Nanobody variants against UPF0102 protein C427_4566

The starting design was a 116-residue nanobody (VHH) that sat with all three CDR loops against UPF0102 protein C427_4566 from Alteromonadaceae, covering a patch of strand, helix and loop. All structures and shifts in binding described here were computed, and none was checked by experiment.

Target sequence: MKWIKQALSPLIGSEAERIARTFLEQQGLTFILQNYRCRTGEIDLVMQDGDELVFVEVKYRSRSQYGSAIEFFHARKKRKFESAVMHYMQDKGFNPSIVPHRIDLVAIEGKGQQQQNINWLKSV

Starting design: QLQLVESGGGLVQAGGSMRLSCAASGSIGKYRMGWHRQAPGKQRELVAAIFARAPQYDDSVKGRFTISRDNTKNTVYLQMNSLKVEDTAVYYCARLNPSPSGSDYWGQGTQVTVSS

Structure prediction before any mutation:
Amino acid sequence: MKWIKQALSPLIGSEAERIARTFLEQQGLTFILQNYRCRTGEIDLVMQDGDELVFVEVKYRSRSQYGSAIEFFHARKKRKFESAVMHYMQDKGFNPSIVPHRIDLVAIEGKGQQQQNINWLKSV
Amino acid sequence: QLQLVESGGGLVQAGGSMRLSCAASGSIGKYRMGWHRQAPGKQRELVAAIFARAPQYDDSVKGRFTISRDNTKNTVYLQMNSLKVEDTAVYYCARLNPSPSGSDYWGQGTQVTVSS
Repeated sequence: MKWIKQALSPLIGSEAERIARTFLEQQGLTFILQNYRCRTGEIDLVMQDGDELVFVEVKYRSRSQYGSAIEFFHARKKRKFESAVMHYMQDKGFNPSIVPHRIDLVAIEGKGQQQQNINWLKSV
Repeated sequence: QLQLVESGGGLVQAGGSMRLSCAASGSIGKYRMGWHRQAPGKQRELVAAIFARAPQYDDSVKGRFTISRDNTKNTVYLQMNSLKVEDTAVYYCARLNPSPSGSDYWGQGTQVTVSS
């Protein structure tokens, strides 16, 4: 029981990021990097939209859970994500005051493999 | 294997101008590109970088140097104006890796010598 849940959790997270990346690429964004980690947080996807860096949080929720995708991006989690964004930009030498960038949320909601709702919230 | 070839260096008088070019053997359009320099006995330092159309400069060259790119020619430029003796160095082009764990690509360098 416990062993099965641990194996499924990493697979579900990896699949959600793959789905989100494919969706965003179909919308015209270019993939740069996934799974950036620093001490204060992590970034699921880094994408490029024209001249803009796009930092993406990916969420997967089953349909049995309540709330919209925006409700799950709480102020505390957003602060941690923003901290990771600043660490990434500093680590790679991007000046945040000069390089255009934004934070997006991709929420994948659904049950099973056949019906998934993708909600893309720009500039959250 | 991506290759970067710098050109345009040489000898120039203080106050003069020079334009460096960096020809890439592959696509650069989605990458942050940089010019670094290394003076004798010093560490290599970033001079200018460009992501998309957003340039960044070291304070020592701001207002004097201009980085630009031509993605159709896979070429990056560094226009250097009002050159100072302190600008004397080997200048390197780089394609900077967006991942902390990935490696950057470097050219062989071109010598810039500014005489008084």

Numbering runs sequentially along each chain and follows no antibody scheme. In the binder's CDR1, Lys30 lay against target Thr30, and Arg32 reached the target stretch from Lys92 to Phe94. In CDR2, Phe51 rested among target Gln48, Leu53 and Phe94, Ala52 and Arg53 met target Asp51, Ala54 touched target Val99, and Gln56 lay along target Gly93 to Asn95. In CDR3, Asn97 met target Lys92, Pro98 met target Ile32 and Tyr88, and Pro100 leaned on target Tyr36. Each trial was made from, and compared with, the best design so far, called the incumbent.

Trial 1 changed arginine 53 to tyrosine, and the predicted consequence was greatly weakened binding. Arg53 had lain against target Asp51 and formed a salt bridge with it. The variant could not be placed on the target with confidence, so its contacts are unknown. Tyrosine has no positive charge to offer a carboxylate, which suggests that the charge pair was an important anchor for CDR2.

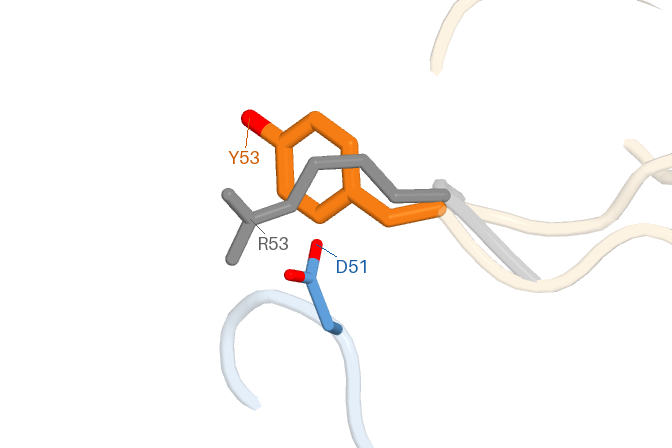
Arginine 53 to tyrosine, overlaid on the incumbent's pose near target Asp51, with the old side chain gray, the new one orange and target residues blue. Dashes in these pictures mark polar contacts in a single prediction; the description keeps to bonds found in a majority of the models.

Trial 2 took alanine 52 to tyrosine, and the computed verdict was an impaired binder. The small CDR2 alanine had fitted against target Asp51, and no dependable pose emerged with tyrosine. There may be too little room for an aromatic ring so close to that target loop.

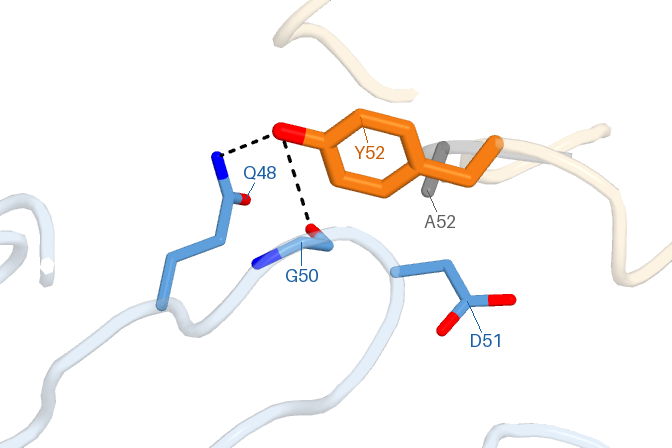
Alanine 52 to tyrosine, with target Gln48, Gly50 and Asp51.

In trial 3, after changing alanine 54 to leucine and serine 99 to glutamine, predicted binding was about the same. In CDR2, Leu54 touched target Asp51 and Pro100, where alanine had touched Val99. In CDR3, Gln99 settled against target Leu33, which serine had only grazed. The binder's own Pro100 picked up target Asp91, while its Arg32 stopped packing against target Gly93. The larger side chains seem to have rearranged contacts for no net benefit, and neither was kept.

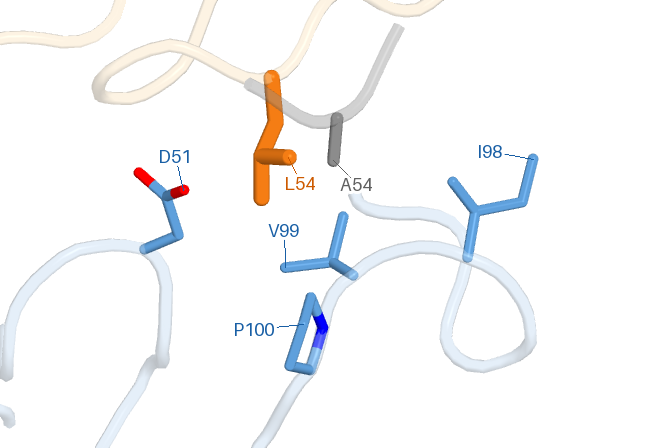
Alanine 54 to leucine, with target Asp51, Ile98, Val99 and Pro100.

With arginine 53 changed to histidine and glutamine 56 to tyrosine, the binder in trial 4 was predicted to rank far below the incumbent. Its placement was uncertain. Histidine is shorter than arginine and mostly uncharged, making it a poor salt-bridge partner for target Asp51. Tyrosine lacks the amide of Gln56, which had hydrogen-bonded to the backbone of target Gly93 and Asn95. Either change could account for the drop.

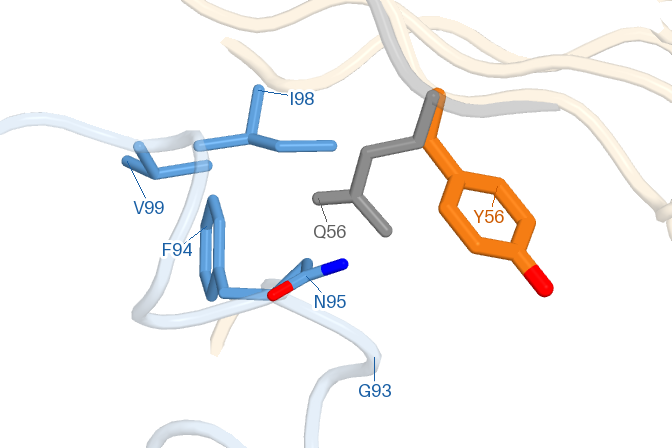
Glutamine 56 to tyrosine, overlaid on the incumbent's pose, with target Gly93, Phe94, Asn95, Ile98 and Val99.

Trial 5 changed phenylalanine 51 to leucine and arginine 53 to glutamate, and the prediction, in short, was much worse. The Phe51 ring had nestled against target Gln48, Leu53 and Phe94, and leucine offers less surface for that. Glutamate put a negative charge where arginine had paired with target Asp51, so repulsion is plausible. The variant had no reliable pose, and the two effects could not be separated.

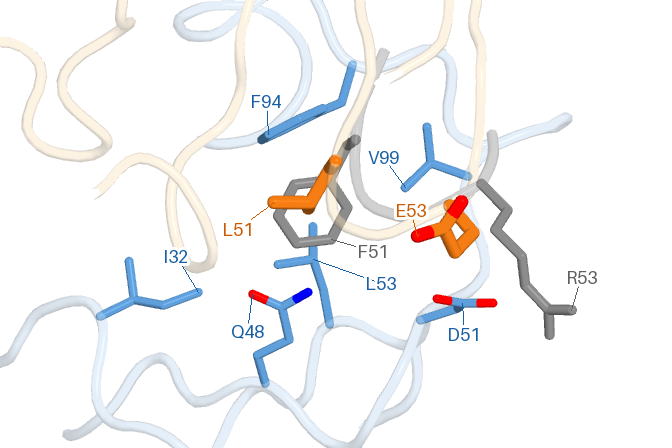
Phenylalanine 51 to leucine and arginine 53 to glutamate, with target Gln48, Asp51, Leu53 and Phe94 among the residues drawn.

Trial 6 changed arginine 32 to glutamine and proline 100 to serine, with weakened binding as the predicted consequence. Arg32 had hydrogen-bonded to the backbone of target Lys92 and Gly93 and lain against Gly93 and Phe94. Binder Pro100 had rested on target Tyr36. Shorter reach in CDR1 or the loss of a rigid ring in CDR3 might be responsible, but there was no trustworthy structure to help tell them apart.

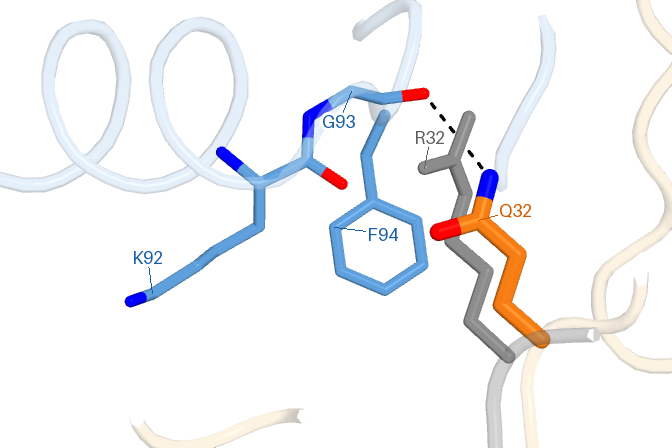
Arginine 32 to glutamine, with target Lys92, Gly93 and Phe94.

For trial 7, arginine 32 to leucine, the computed verdict was a severely impaired binder. The variant found no clear position on the target. Leucine is hydrophobic enough to suit target Phe94, but its side chain cannot donate hydrogen bonds to the backbone of Lys92 or Gly93 as arginine had. Binder position 32 therefore appears to need a polar donor as well as bulk.

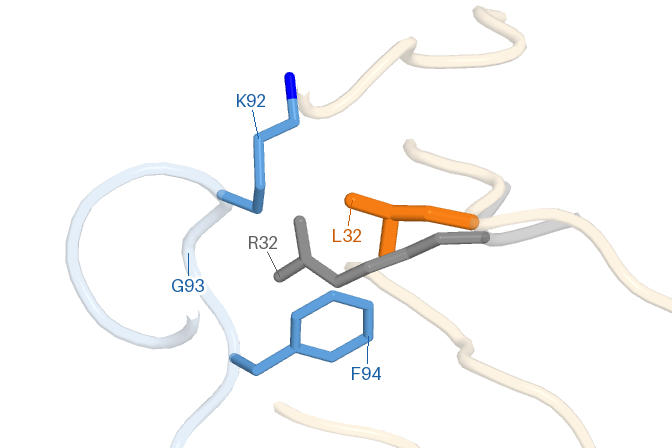
Arginine 32 to leucine, overlaid on the incumbent's pose, with target Lys92, Gly93 and Phe94.

In trial 8, after changing glycine 29 to tyrosine, predicted binding was greatly improved. Glycine had made no lasting contact, whereas Tyr29 lay against target Thr30 and Gln48. Next door, binder Lys30 gained a hydrogen bond to the backbone of target Phe31. Farther off, binder Ala54 reached target Ile98, and binder Pro100 reached target Lys92. The ring probably covered unused surface and helped seat CDR1 against the target's strands. This variant became the incumbent.

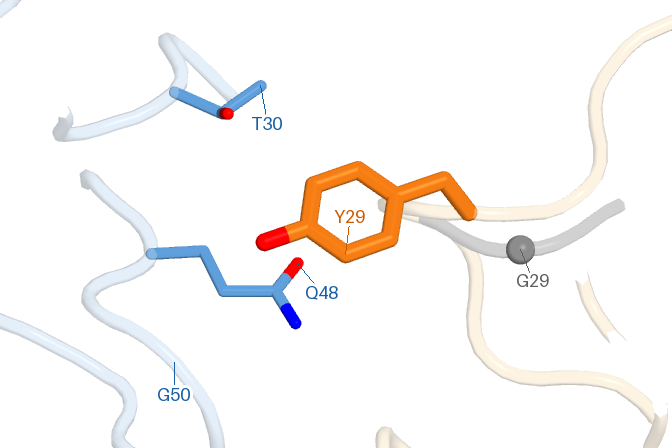
Glycine 29 to tyrosine, with target Thr30, Gln48 and Gly50.

With phenylalanine 51 changed to methionine, the binder in trial 9 was expected to rank far below the new incumbent. Met51 kept target Gln48, Leu53 and Phe94 but exchanged Ile32 for Asp51, and the backbone of binder residues 52 to 54 formed hydrogen bonds to that aspartate. Meanwhile Tyr29 came away from target Thr30 and Gln48, and Lys30 lost its bond to target Phe31. The flexible side chain may have let CDR2 shift at CDR1's expense, a cost the new hydrogen bonds apparently did not repay.

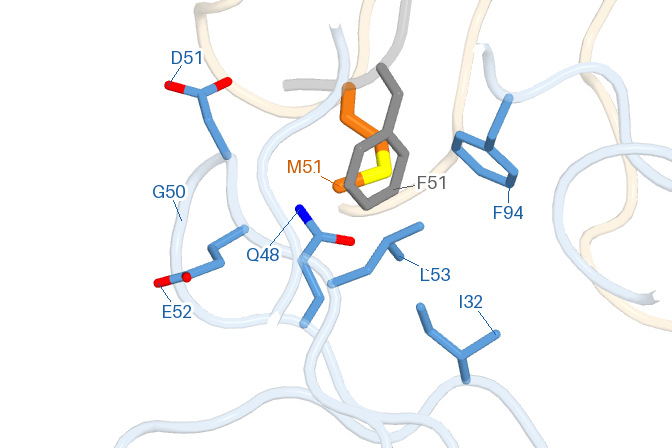
Phenylalanine 51 to methionine, with target Ile32, Gln48, Gly50 to Leu53, and Phe94.

Trial 10 changed tyrosine 29 to asparagine, and the prediction, put briefly, was much worse. Asn29 held no steady contact where the ring had covered target Thr30 and Gln48, and the hydrogen bond from binder Lys30 to target Phe31 disappeared too. The resemblance to glycine suggests that this position needs a broad ring, which a short amide cannot replace.

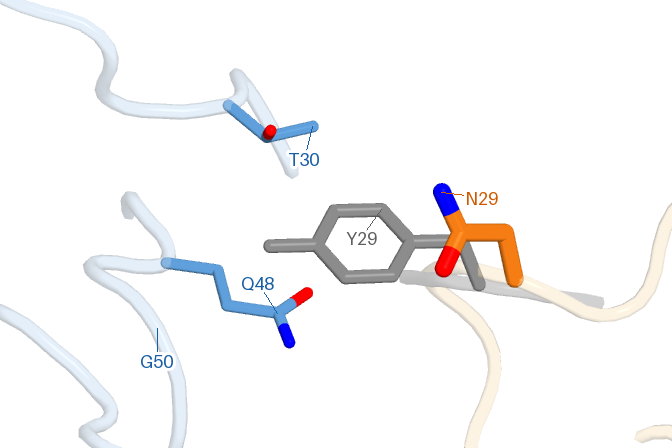
Tyrosine 29 to asparagine, with target Thr30, Gln48 and Gly50.

Trial 11 changed tyrosine 29 to tryptophan, and the modelled consequence was weakened binding. Trp29 still lay on target Thr30 and Gln48, and the only contact lost was in another loop, between binder Pro100 and target Lys92. Keeping an aromatic ring cost less than switching to asparagine had, but the contacts do not clearly explain the preference for tyrosine.

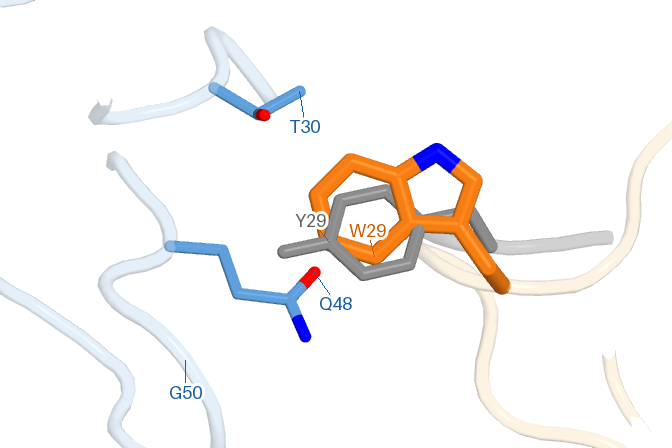
Tyrosine 29 to tryptophan, with target Thr30, Gln48 and Gly50.

For trial 12, lysine 30 to threonine, the computed verdict was an improved binder. The new CDR1 threonine touched target Thr30 and Ile32, as lysine had, but made no hydrogen bond to the backbone of target Phe31. The contacts alone do not account for the gain. Perhaps a short, branched side chain gives up less freedom on binding than a long, charged one. The change was carried forward alongside Tyr29.

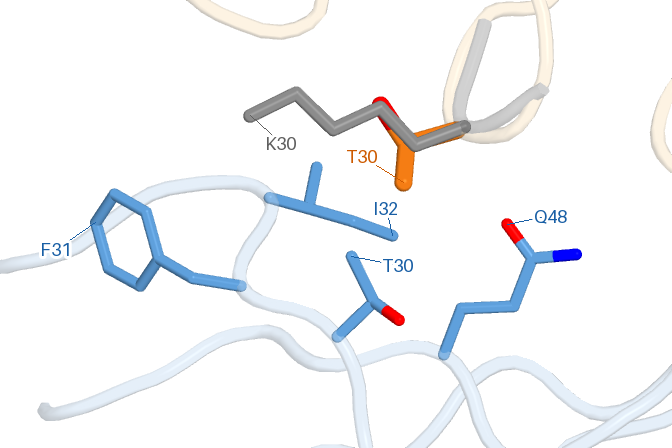
Lysine 30 to threonine, with target Thr30, Phe31, Ile32 and Gln48.

In trial 13, after changing phenylalanine 51 to valine, predicted binding was sharply reduced. In the incumbent, the ring spanned target Ile32, Gln48, Leu53, Phe94 and Val99, a largely hydrophobic cluster. The variant could not be reliably positioned, and valine is probably too small to fill that space. Taken with the methionine result, this suggests that the ring's size and shape matter as well as its hydrophobicity.

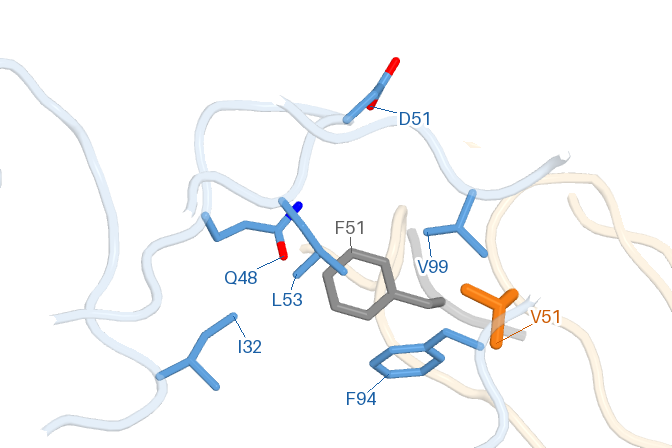
Phenylalanine 51 to valine, with target Ile32, Gln48, Asp51, Leu53, Phe94 and Val99.

With its threonine 30 changed to asparagine and arginine 32 to glutamine, the binder in trial 14 was predicted to rank above the incumbent. Asn30 stayed against target Thr30, gave up Ile32 and restored the hydrogen bond to the backbone of Phe31. Gln32 kept the bond to the backbone of target Lys92 and the contact with Phe94, but let go of Gly93. Binder Phe51 also lost touch with target Val99. Neutral amides are good partners for exposed backbone, which may be why glutamine was tolerated where leucine was not. Neither change was tried alone, so the gain belongs to the pair, and both passed into the new incumbent.

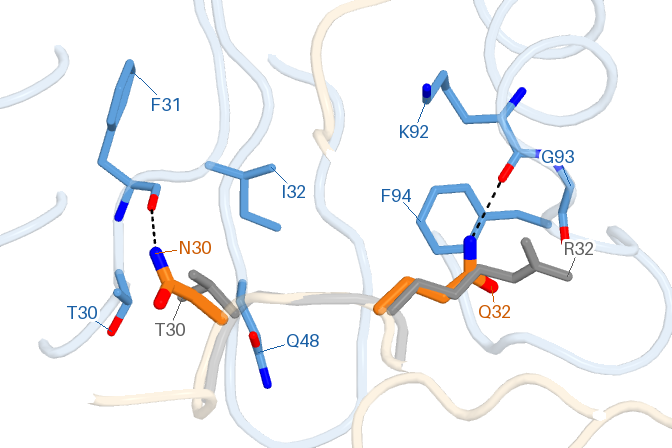
Binder threonine 30 to asparagine and arginine 32 to glutamine, with target Thr30 to Ile32, Gln48, and Lys92 to Phe94.

Trial 15 changed glutamine 56 to asparagine, and in sum the prediction was much worse. Gln56 had hydrogen-bonded to the backbone of target Gly93 and Asn95 while resting against Asn95 and Ile98. Asn56 retained only the bond to Gly93. The two residues carry the same amide and differ by one methylene group, so the likely problem was reach.

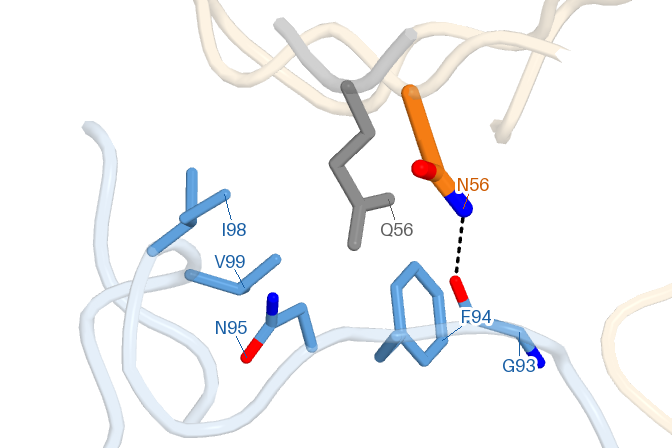
Glutamine 56 to asparagine, with target Gly93, Phe94, Asn95, Ile98 and Val99.

Trial 16 changed alanine 52 to asparagine and asparagine 97 to tryptophan, and the expected consequence was greatly weakened binding. Ala52 had sat against target Asp51, and the backbone of Asn97 had hydrogen-bonded to target Lys92. No convincing complex was obtained. A backbone bond can survive a substitution in principle, but a bulky indole might reshape CDR3, and asparagine might crowd position 52. The trial did not distinguish these possibilities.

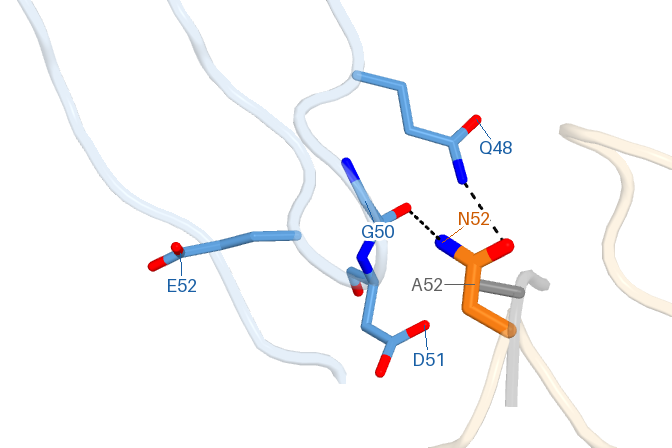
Alanine 52 to asparagine, with target Gln48, Gly50, Asp51 and Glu52.

For trial 17, alanine 54 to leucine with serine 99 to lysine, the computed verdict was a severely impaired binder. Ala54 had touched target Ile98 and Val99, and binder Ser99 had brushed target Leu33 and Lys92. The variant's own contacts could not be established. Leu54 had been tolerated alongside Gln99 in trial 3, so suspicion falls on Lys99, whose charge could repel target Lys92. The incumbent had changed since then, however, so leucine cannot be cleared.

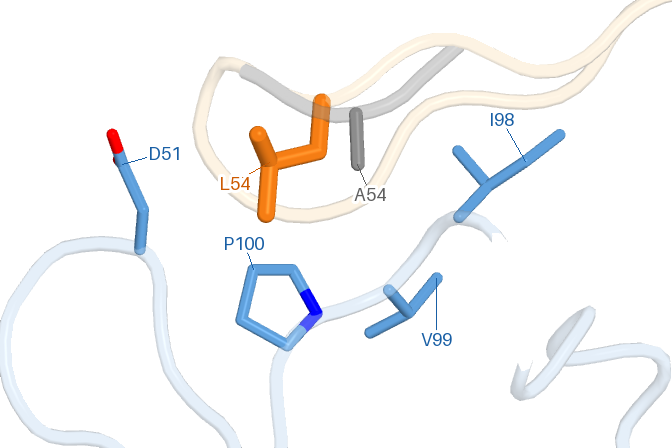
Alanine 54 to leucine, with target Asp51, Ile98, Val99 and Pro100.

In trial 18, after changing the binder's proline 100 to serine, predicted binding was steeply reduced. The proline had rested against target Tyr36 and Asp91, and without it the pose was unresolved. Proline both stiffens a loop and presents a nonpolar face to aromatic rings, so serine may have cost CDR3 its shape as well as its packing. The same change may have contributed to the decline in trial 6.

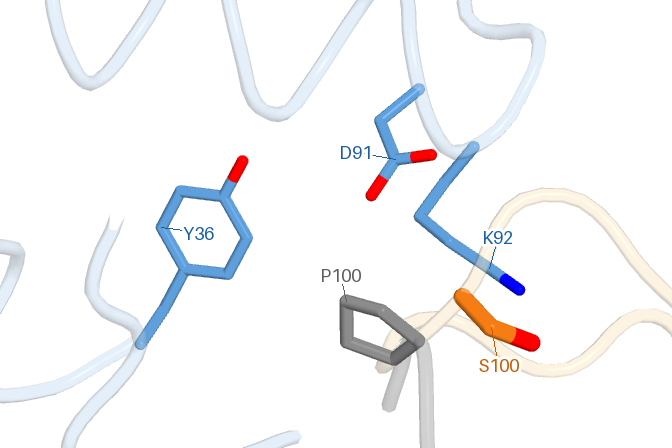
Proline 100 to serine, overlaid on the incumbent's pose, with target Tyr36, Asp91 and Lys92.

With alanine 52 changed to isoleucine and proline 98 to serine, the binder in trial 19 was predicted to rank far below the incumbent. Ala52 had adjoined target Asp51, while Pro98 had lain on target Ile32 and hydrogen-bonded through its backbone to target Tyr88. The variant had no well-defined placement. Crowding in CDR2 and a looser CDR3 are both plausible causes, and neither was isolated.

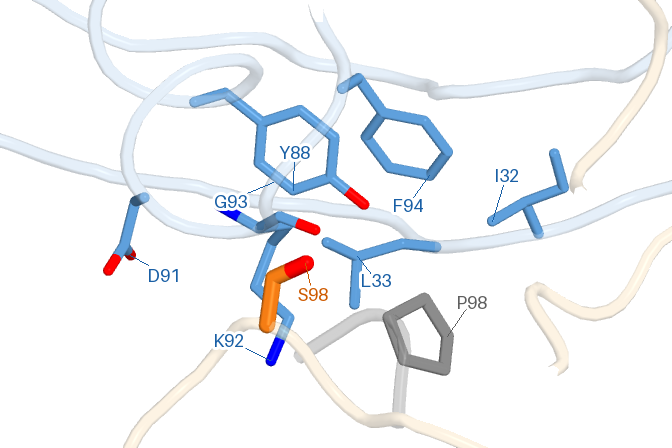
Proline 98 to serine, overlaid on the incumbent's pose, with target Ile32, Leu33, Tyr88, and Asp91 to Phe94.

The best design overall was the variant from trial 14, which differed from the start by glycine 29 to tyrosine, lysine 30 to asparagine and arginine 32 to glutamine, all in CDR1. It was predicted to bind far better than the starting design, and its interface was modelled with confidence.

Final design: QLQLVESGGGLVQAGGSMRLSCAASGSIYNYQMGWHRQAPGKQRELVAAIFARAPQYDDSVKGRFTISRDNTKNTVYLQMNSLKVEDTAVYYCARLNPSPSGSDYWGQGTQVTVSS

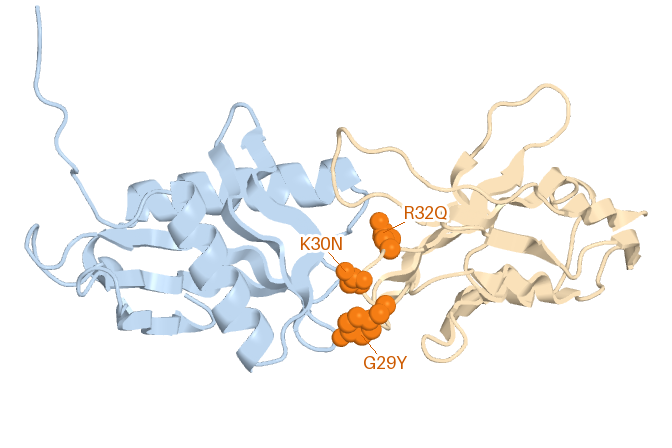
The whole final complex, with the target pale blue, the binder pale orange and the side chains that differ from the start as orange spheres.

Against this target, the predictions favored two aromatic anchors on the binder: tyrosine at 29, lying on target Thr30 and Gln48, and phenylalanine at 51, set among target Ile32, Gln48, Leu53 and Phe94. They favored arginine at 53 to pair with target Asp51. Where the target exposes backbone, they favored amides of suitable length, namely Asn30 and Gln32 together, facing target Phe31 and Lys92, and Gln56, reaching target Gly93 and Asn95. In CDR3 they favored proline at 100, against target Tyr36 and Asp91. Keeping Asn97 and Pro98 also looked prudent, though these were altered only in paired changes.

The predictions argued against a small residue or tryptophan at binder position 29, a purely hydrophobic side chain at 32, a nonaromatic one at 51, loss of the positive charge at 53, a shorter amide at 56 and serine at 100. Every variant that enlarged Ala52 ranked lower, and enlarging positions 54 and 99 together brought no predicted benefit, so small residues remained the safer choice there.